Minibinder variants against a DUF952 protein

The target was a DUF952 domain-containing protein from Rhodobacterales.

Target sequence: MRIYKILRAEEWAALEGAGETPGAPIDVADGYVHFSTAAQAAETAAKYFAGVDGLVLAAMDANALGDALKWEVSRGGDKFPHLYGPLRRADVIWHAPLPVKDGAHVFPEGM

Starting binder sequence: MTEEEVYKEILEKYREAFRNAKTAKEFDAVYASFYNLVKSKGPKDLAVLIKLMHELIPGAYNKVKHERGQ

Predicted structure:
Amino acid sequence: MRIYKILRAEEWAALEGAGETPGAPIDVADGYVHFSTAAQAAETAAKYFAGVDGLVLAAMDANALGDALKWEVSRGGDKFPHLYGPLRRADVIWHAPLPVKDGAHVFPEGM
Amino acid sequence: MTEEEVYKEILEKYREAFRNAKTAKEFDAVYASFYNLVKSKGPKDLAVLIKLMHELIPGAYNKVKHERGQ
Repeated sequence: MRIYKILRAEEWAALEGAGETPGAPIDVADGYVHFSTAAQAAETAAKYFAGVDGLVLAAMDANALGDALKWEVSRGGDKFPHLYGPLRRADVIWHAPLPVKDGAHVFPEGM
Repeated sequence: MTEEEVYKEILEKYREAFRNAKTAKEFDAVYASFYNLVKSKGPKDLAVLIKLMHELIPGAYNKVKHERGQ
């Protein structure tokens, strides 16, 4: 199952340089890396990243992350993928820019 | 510089900045500055980076997270 992380430009650059990251501020505060499904990604962008340029969308397969990936009920009552461990560059299948156009982020086709 | 020296330098430099961030916008500015320094001078060991972020970020993030709808 494909899952997604929205990263700020500086977070992506650090992930590429170091090979691993503990995640964004919310991930560090909560103790796990937050991900989205394709169905969840647009709402996540609108809610937490509105108007933010330079975002990177990173795609991974949930099954490749093993037992450290858990599907847990979060705010809103839906289950979200949570990674209890670092996000690794080697687990990113593809990445793409997530630009702002007409007040919303434009997601790539084939998610 | 050793990994311990890098850790202490960054912690000393950013402790007050994160503590004094009172809005989400201020937090984001401090966070971006912090990550630019980590990219250029930061620890090479992921465990040291994790320890540093854990010392600096959760308290400051939690102060302002309600501004973003959680």

All structures and binding effects were computed, not measured, and may be mistaken.

Step 1. Binder Tyr31 went to His and Met53 to Val. Tyr31, on helix 2, had hydrogen-bonded to target Glu11 and packed against it and Pro25; Met53, on helix 3, had touched target Pro22 and Val28. With both mutations, predicted affinity fell below that of the starting design, which remained the incumbent. No reliable pose emerged. The smaller side chains may have left the interface underfilled.

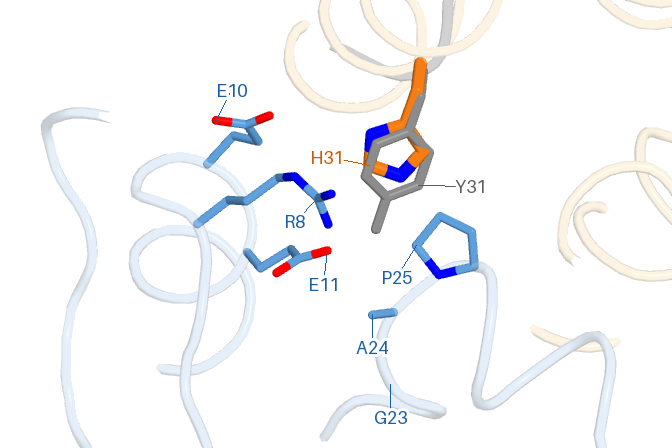
Tyr31 to His, overlaid on the earlier pose near target Glu11 and Pro25, with the old side chain gray, the new one orange and target residues blue. In every panel, a dashed line is a polar contact in that particular model; only those that persist from model to model count as bonds in the text.

Step 2. Binder Tyr31 went to Lys and Arg68 to Trp. Tyr31 had engaged target Glu11 and Pro25, while Arg68, in a loop, had sat near the like charge of target Arg8. Relative to the incumbent, the pair was predicted to be detrimental to binding. The binder's placement became uncertain. Both changes looked electrostatically reasonable, so the missing tyrosine may have mattered more than charge.

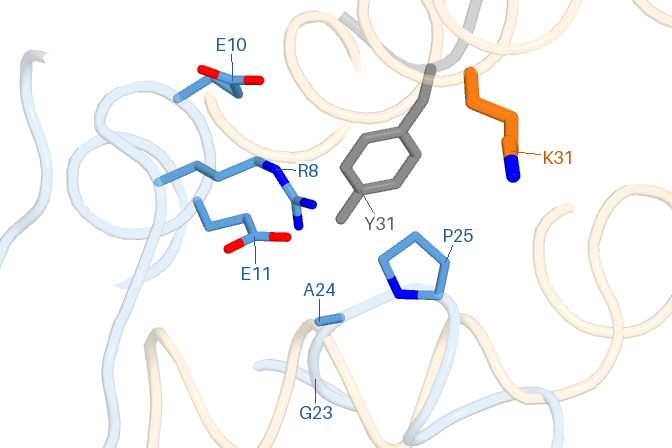
Tyr31 to Lys, overlaid on the earlier pose near target Glu10, Glu11 and Pro25.

Step 3. On binder helix 2, Tyr35 went to Arg and Lys39 to Met. Tyr35 had lain against target Glu10, Glu11 and Ala14 and hydrogen-bonded to Thr21; Lys39 had grazed target Ala13. Weaker binding was computed for the pair. No dependable complex was obtained, so it was unclear whether arginine could pair with the target's glutamates.

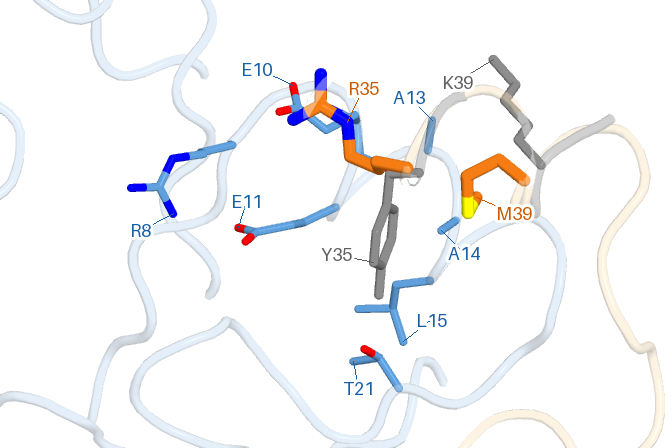
Tyr35 to Arg and Lys39 to Met, on the earlier pose beside target Glu10, Glu11, Ala13 and Ala14.

Step 4. Binder Tyr35, which had contacted target Glu10, Glu11, Ala14 and Thr21, went to Met. With this mutation, predicted affinity rose, and the variant became the incumbent. Met35 kept only the packing against the two glutamates, and binder Arg68 no longer lay near target Arg8. The hydrogen bond to Thr21 was apparently dispensable, and a flexible nonpolar chain may have fitted the glutamates' aliphatic stems better than a ring.

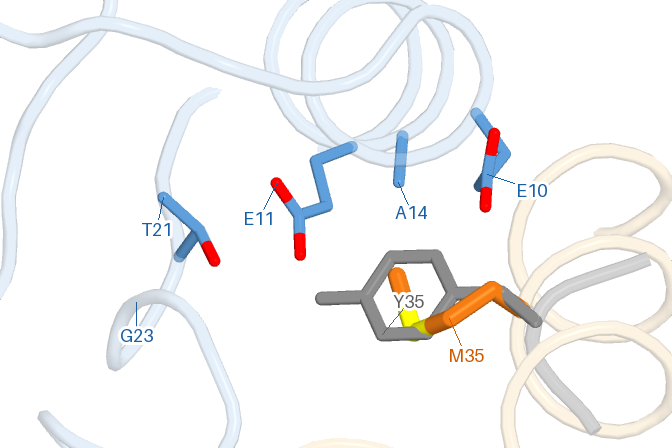
Tyr35 to Met, with target Glu10, Glu11, Ala14 and Thr21.

Step 5. Binder Val38 went to Ile and His54 to Phe. Val38, on helix 2, had made no consistent target contact; His54, on helix 3, had rested on target Val28. With these mutations, modelled affinity fell sharply. The binder could not be placed reliably. Added bulk may have crowded either its own helices or the contact with target Val28.

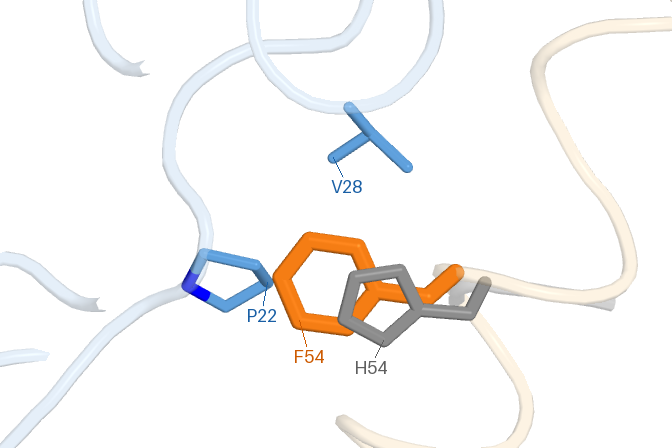
His54 to Phe, overlaid on the earlier pose near target Pro22 and Val28.

Step 6. On binder helix 3, Leu46 went to Arg and Met53 to Tyr. In the incumbent they had touched target Glu20 and Pro22, respectively. The pair was predicted to be strongly detrimental to binding. The pose was too uncertain to show a salt bridge from Arg46 to target Glu20, and the loss could not be assigned to either mutation.

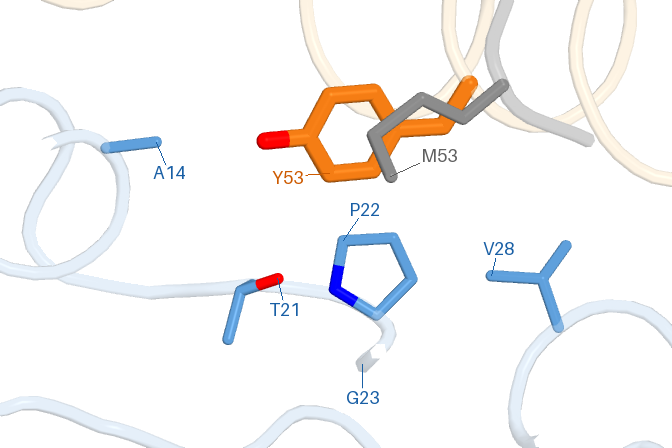
Met53 to Tyr, with target Pro22, Gly23 and Val28.

Step 7. On binder helix 2, Tyr31 went to Phe and Asn36 to Ser. Tyr31 had hydrogen-bonded to target Glu11, whereas Asn36 had only brushed target Glu10. Much weaker binding was computed. No trustworthy pose resulted. Phenylalanine keeps the ring but lacks the hydroxyl, making the lost hydrogen bond a plausible cause, although an effect of Ser36 was not excluded.

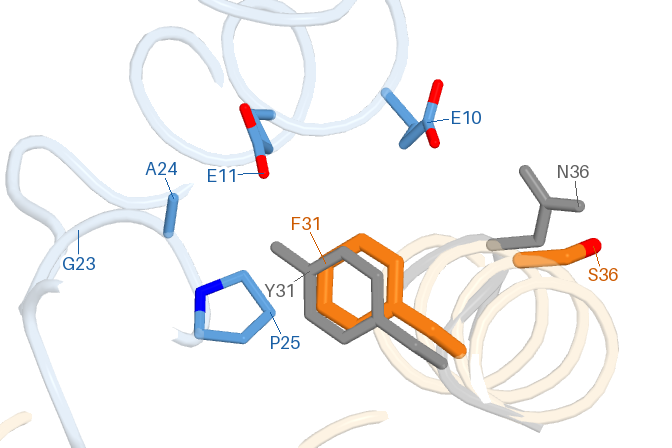
Tyr31 to Phe and Asn36 to Ser, on the earlier pose beside target Glu10, Glu11 and Pro25.

Step 8. Binder Leu46 went to Met and Pro58 to Tyr. Leu46 had touched target Glu20, and Pro58, further along helix 3, had sat against target Val28 and Ala29. With the pair, predicted affinity dropped steeply. The docking was left unresolved. Tyrosine may have been too large for the place of a compact proline, but it was not tested alone.

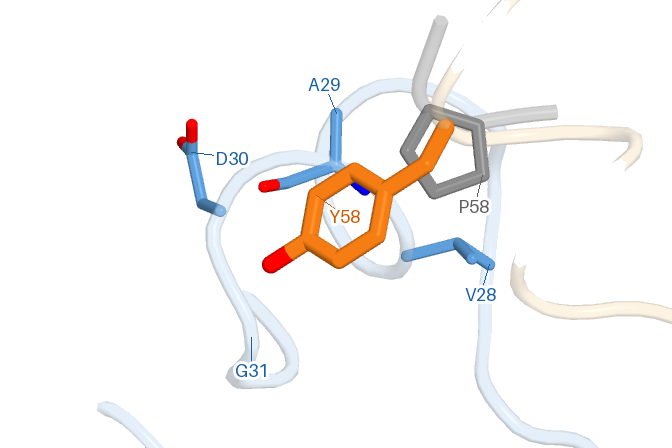
Pro58 to Tyr, overlaid on the earlier pose near target Val28 and Ala29.

Step 9. Binder Leu46, which had lain against target Glu20, went to Tyr, and binder Met53, against target Pro22, went to Lys. Relative to the incumbent, this was expected to harm binding greatly. New contacts could not be read with confidence. A charge beside the nonpolar proline ring could have been costly, as could the added bulk at position 46.

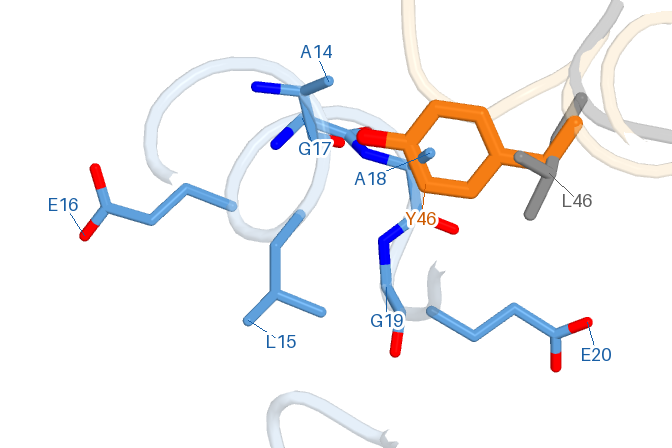
Leu46 to Tyr, on the earlier pose beside target Ala14, Gly17, Ala18 and Glu20.

Step 10. On binder helix 3, Met53 went to Phe and Tyr61 to Leu. Met53 had touched target Pro22, and Tyr61 had covered target Pro25, Ile26 and Ala29. The computation gave far weaker binding, with no settled pose. Both replacements were hydrophobic, which suggested that nonpolar character alone was insufficient at one or both sites.

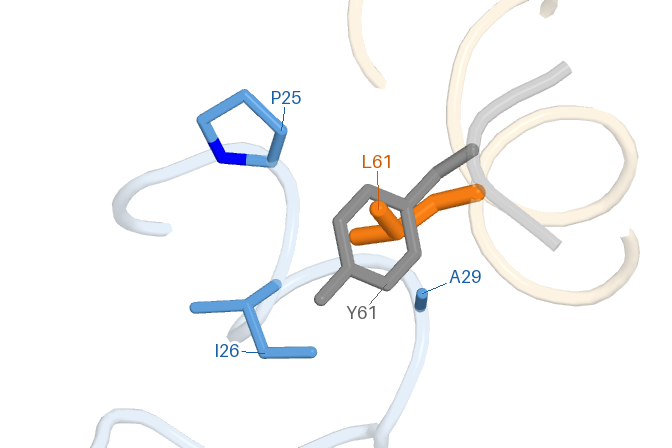
Tyr61 to Leu, with target Pro25, Ile26 and Ala29.

Step 11. Binder Met53, the neighbour of target Pro22, went to Asn. With this single mutation, predicted affinity fell sharply. No reliable complex was modelled. A short polar amide was probably a poor partner for the proline ring. A need for methionine's long, pliable, nonpolar chain would also fit the paired mutations that had put Val, Tyr, Lys or Phe here.

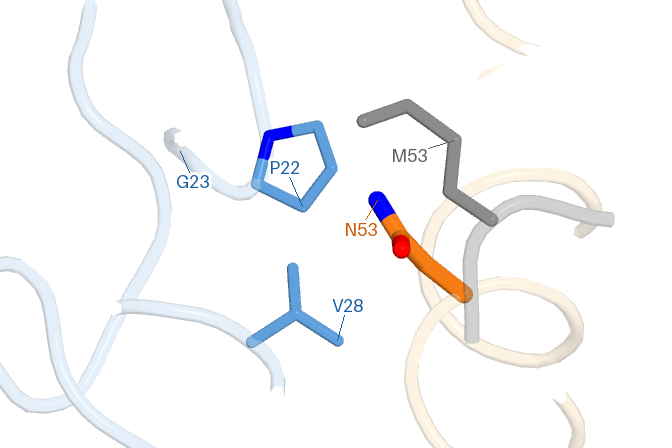
Met53 to Asn, with target Pro22, Gly23 and Val28.

Step 12. On binder helix 2, Phe27 went to Tyr and Met35 back to Tyr. Phe27 had leaned on target Pro25, and Met35 on target Glu10 and Glu11. The combination was predicted to be highly detrimental. Its pose was uncertain. Undoing step 4 probably explained part of the loss, and a new hydroxyl near target Pro25 may have added to it.

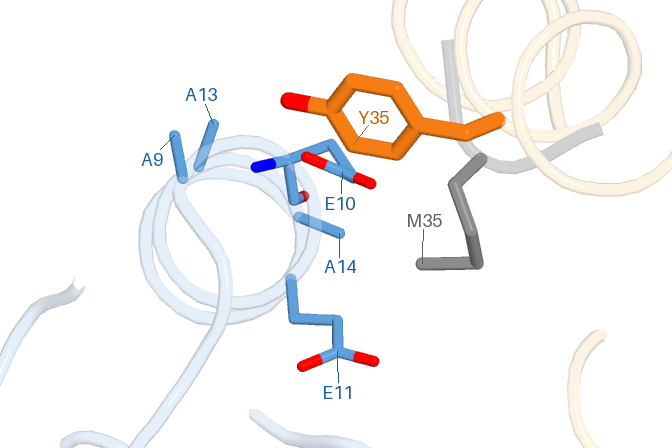
Met35 to Tyr, overlaid on the earlier pose near target Glu10, Glu11 and Ala14.

Step 13. Binder Tyr61, which had spanned target Pro25, Ile26 and Ala29, went to Phe. Much weaker binding was computed, and the binder had no well-defined placement. Only a hydroxyl had been removed, yet no hydrogen bond from it to the target had been seen, so the contacts did not explain the result.

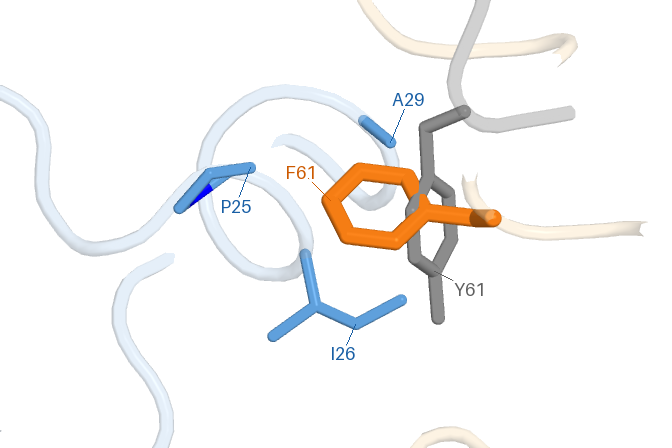
Tyr61 to Phe, with target Pro25, Ile26 and Ala29.

Step 14. Binder Tyr31, hydrogen-bonded to target Glu11 and packed against target Pro25, went to Met. With this mutation alone, modelled affinity fell steeply. No dependable pose remained. Together with the His, Lys and Phe variants, this suggested that the site needed both a ring for the proline and a hydroxyl reaching the glutamate.

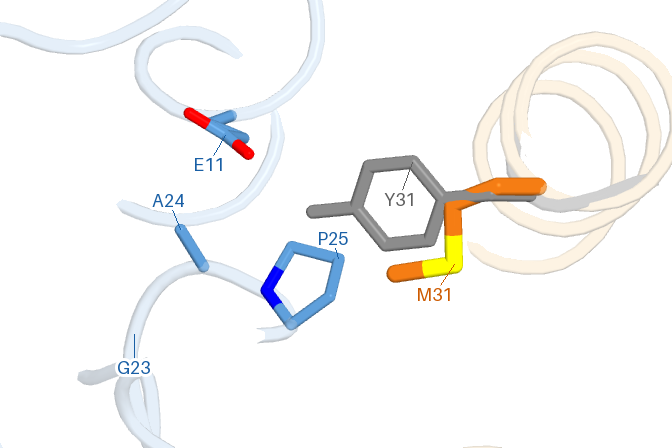
Tyr31 to Met, on the earlier pose beside target Glu11 and Pro25.

Step 15. Binder Lys39 went to Leu and Ile50 to Ala. Lys39 had rested on target Ala13, and Ile50, on helix 3, on target Pro22. The pair was predicted to be strongly beneficial and joined Met35 in the incumbent. Leu39 reached target Glu10, Ala13 and Ala14, Ala50 still touched Pro22, and binder Leu46 gained target Thr21 and Pro22. Leucine plausibly suited the alanine-rich helix face, while the smaller Ala50 may have allowed a closer approach; their contributions were not separated.

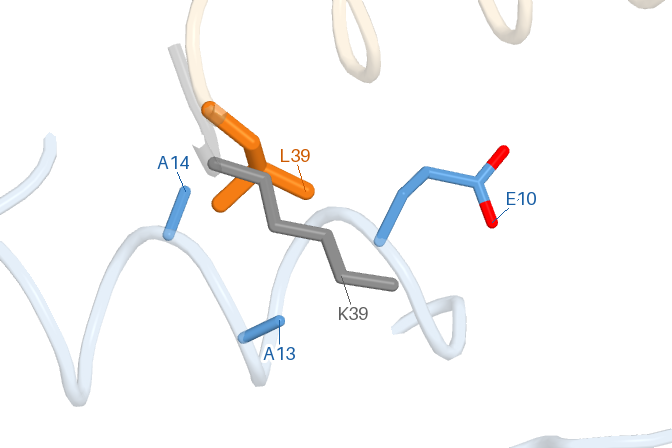
Lys39 to Leu, with target Glu10, Ala13 and Ala14.

Step 16. Binder Lys44, on helix 3 and in marginal contact with target Ala18, went to Gly. Weaker binding was computed. Gly44 made no lasting target contact, and binder Leu46 traded target Thr21, Pro22 and Pro86 for Ala18. Binder Ile57 and Gln70 gained target Val28 and Tyr48, respectively. These mixed shifts gave no clear explanation, though glycine may have loosened the helix at this position.

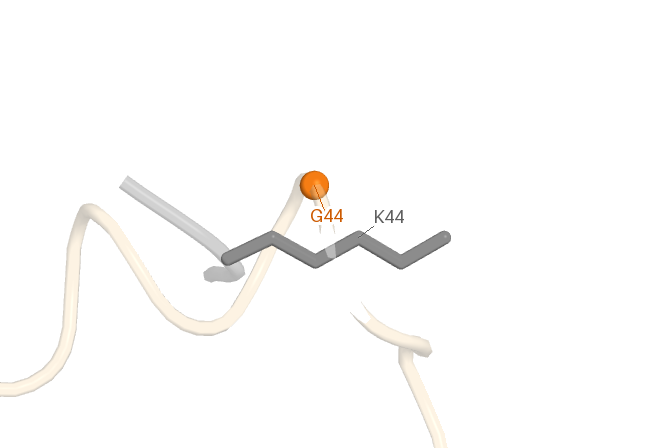
Lys44 to Gly, with the old binder laid onto the new pose and no target residue near enough to draw.

Step 17. Binder Ala32, on helix 2 and just within reach of target Glu10, went to Ser. With this mutation, predicted affinity stayed about where it was, and the incumbent was kept. Ser32 likewise only skimmed Glu10, so the position was probably too peripheral for a small polar change to matter.

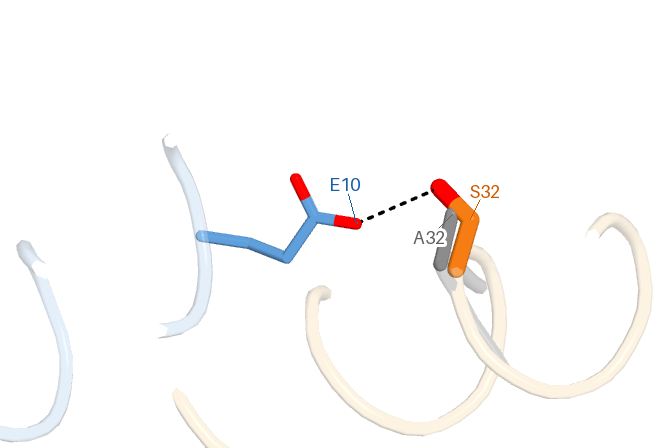
Ala32 to Ser, with target Glu10.

Step 18. Binder Tyr31 went to Gly and Leu46 to Ile. Tyr31 had held target Glu11 and Pro25; Leu46 had touched target Glu20, Thr21, Pro22 and Pro86. The pair was predicted to be severely detrimental. The binder adopted a different pose, with Gly31 scarcely reaching target Pro25 and Ile46 against target Ala18 and Glu20. Losing the tyrosine anchor was the likelier cause, given step 14, although Ile46 may have contributed.

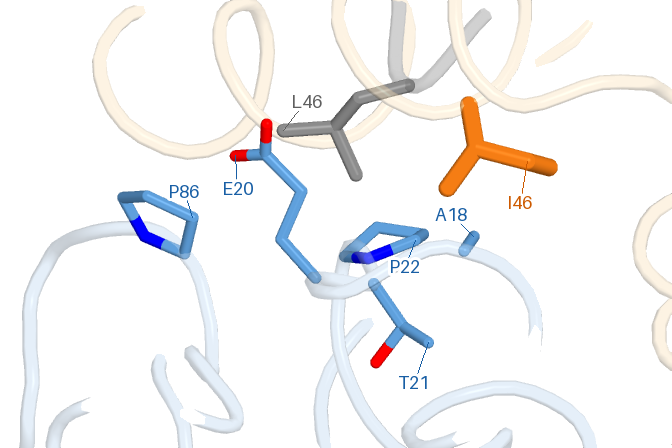
Leu46 to Ile, with target Ala18, Glu20, Thr21, Pro22 and Pro86.

Step 19. Binder Asp45 went to Gly and Arg68 to Tyr. Asp45, on helix 3, had lacked a stable target contact; Arg68 had lain against target Tyr48 and was again near target Arg8. Tighter binding was computed, and the variant became the incumbent. Tyr68 kept the Tyr48 contact without the like charge, while Gly45 still had no regular partner. Binder Leu46 moved from target Glu20, Thr21 and Pro22 to Ala14, Gly17 and Ala18, and binder Ile57 gained target Val28. Relief of repulsion, repacking of helix 3, or both could have been responsible.

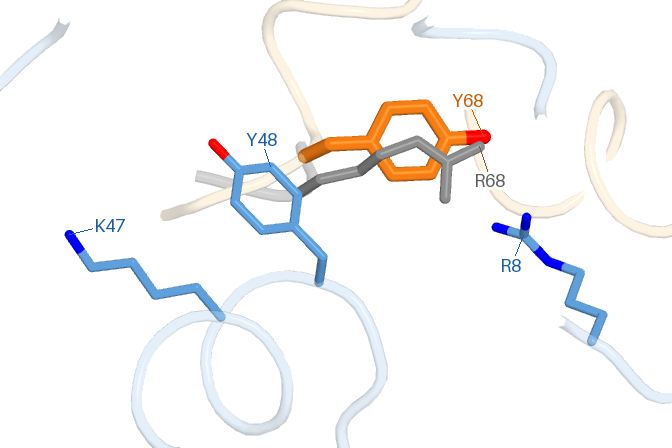
Arg68 to Tyr, with target Arg8, Lys47 and Tyr48.

The best design overall was that of step 19, predicted to bind far better than the start, with a confidently modelled interface. It carried Tyr35 to Met, Lys39 to Leu, Asp45 to Gly, Ile50 to Ala and Arg68 to Tyr.

Final binder sequence: MTEEEVYKEILEKYREAFRNAKTAKEFDAVYASFMNLVLSKGPKGLAVLAKLMHELIPGAYNKVKHEYGQ

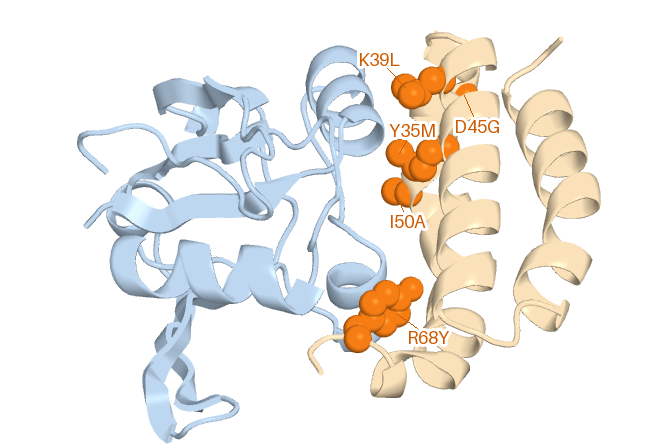
The whole final complex, with the target pale blue, the binder pale orange and side chains that differ from the start as orange spheres.

Against this target, the predictions favored a mostly nonpolar two-helix face anchored by binder Tyr31, with its hydrogen bond to target Glu11 and its ring on Pro25. Along the target helix from Glu10 to Ala18, they favored nonpolar, nonaromatic binder side chains: Met35, Leu39 and Leu46. The target stretch from Pro22 to Ala29 was covered by binder Phe27, Ala50, Met53, His54, Ile57, Pro58 and Tyr61, with single mutations supporting flexible methionine at 53 and tyrosine at 61. Leu39 with a small residue at 50, and Gly45 with an uncharged aromatic at 68, were supported only as pairs.

The predictions argued most clearly against replacing binder Tyr31, Met53 or Tyr61, and also against glycine at 44. Less directly, they disfavored bulkier rings at binder positions 54 and 58, positive charge near target Arg8, and trading packing residues for Lys or Arg simply because a target glutamate lay nearby.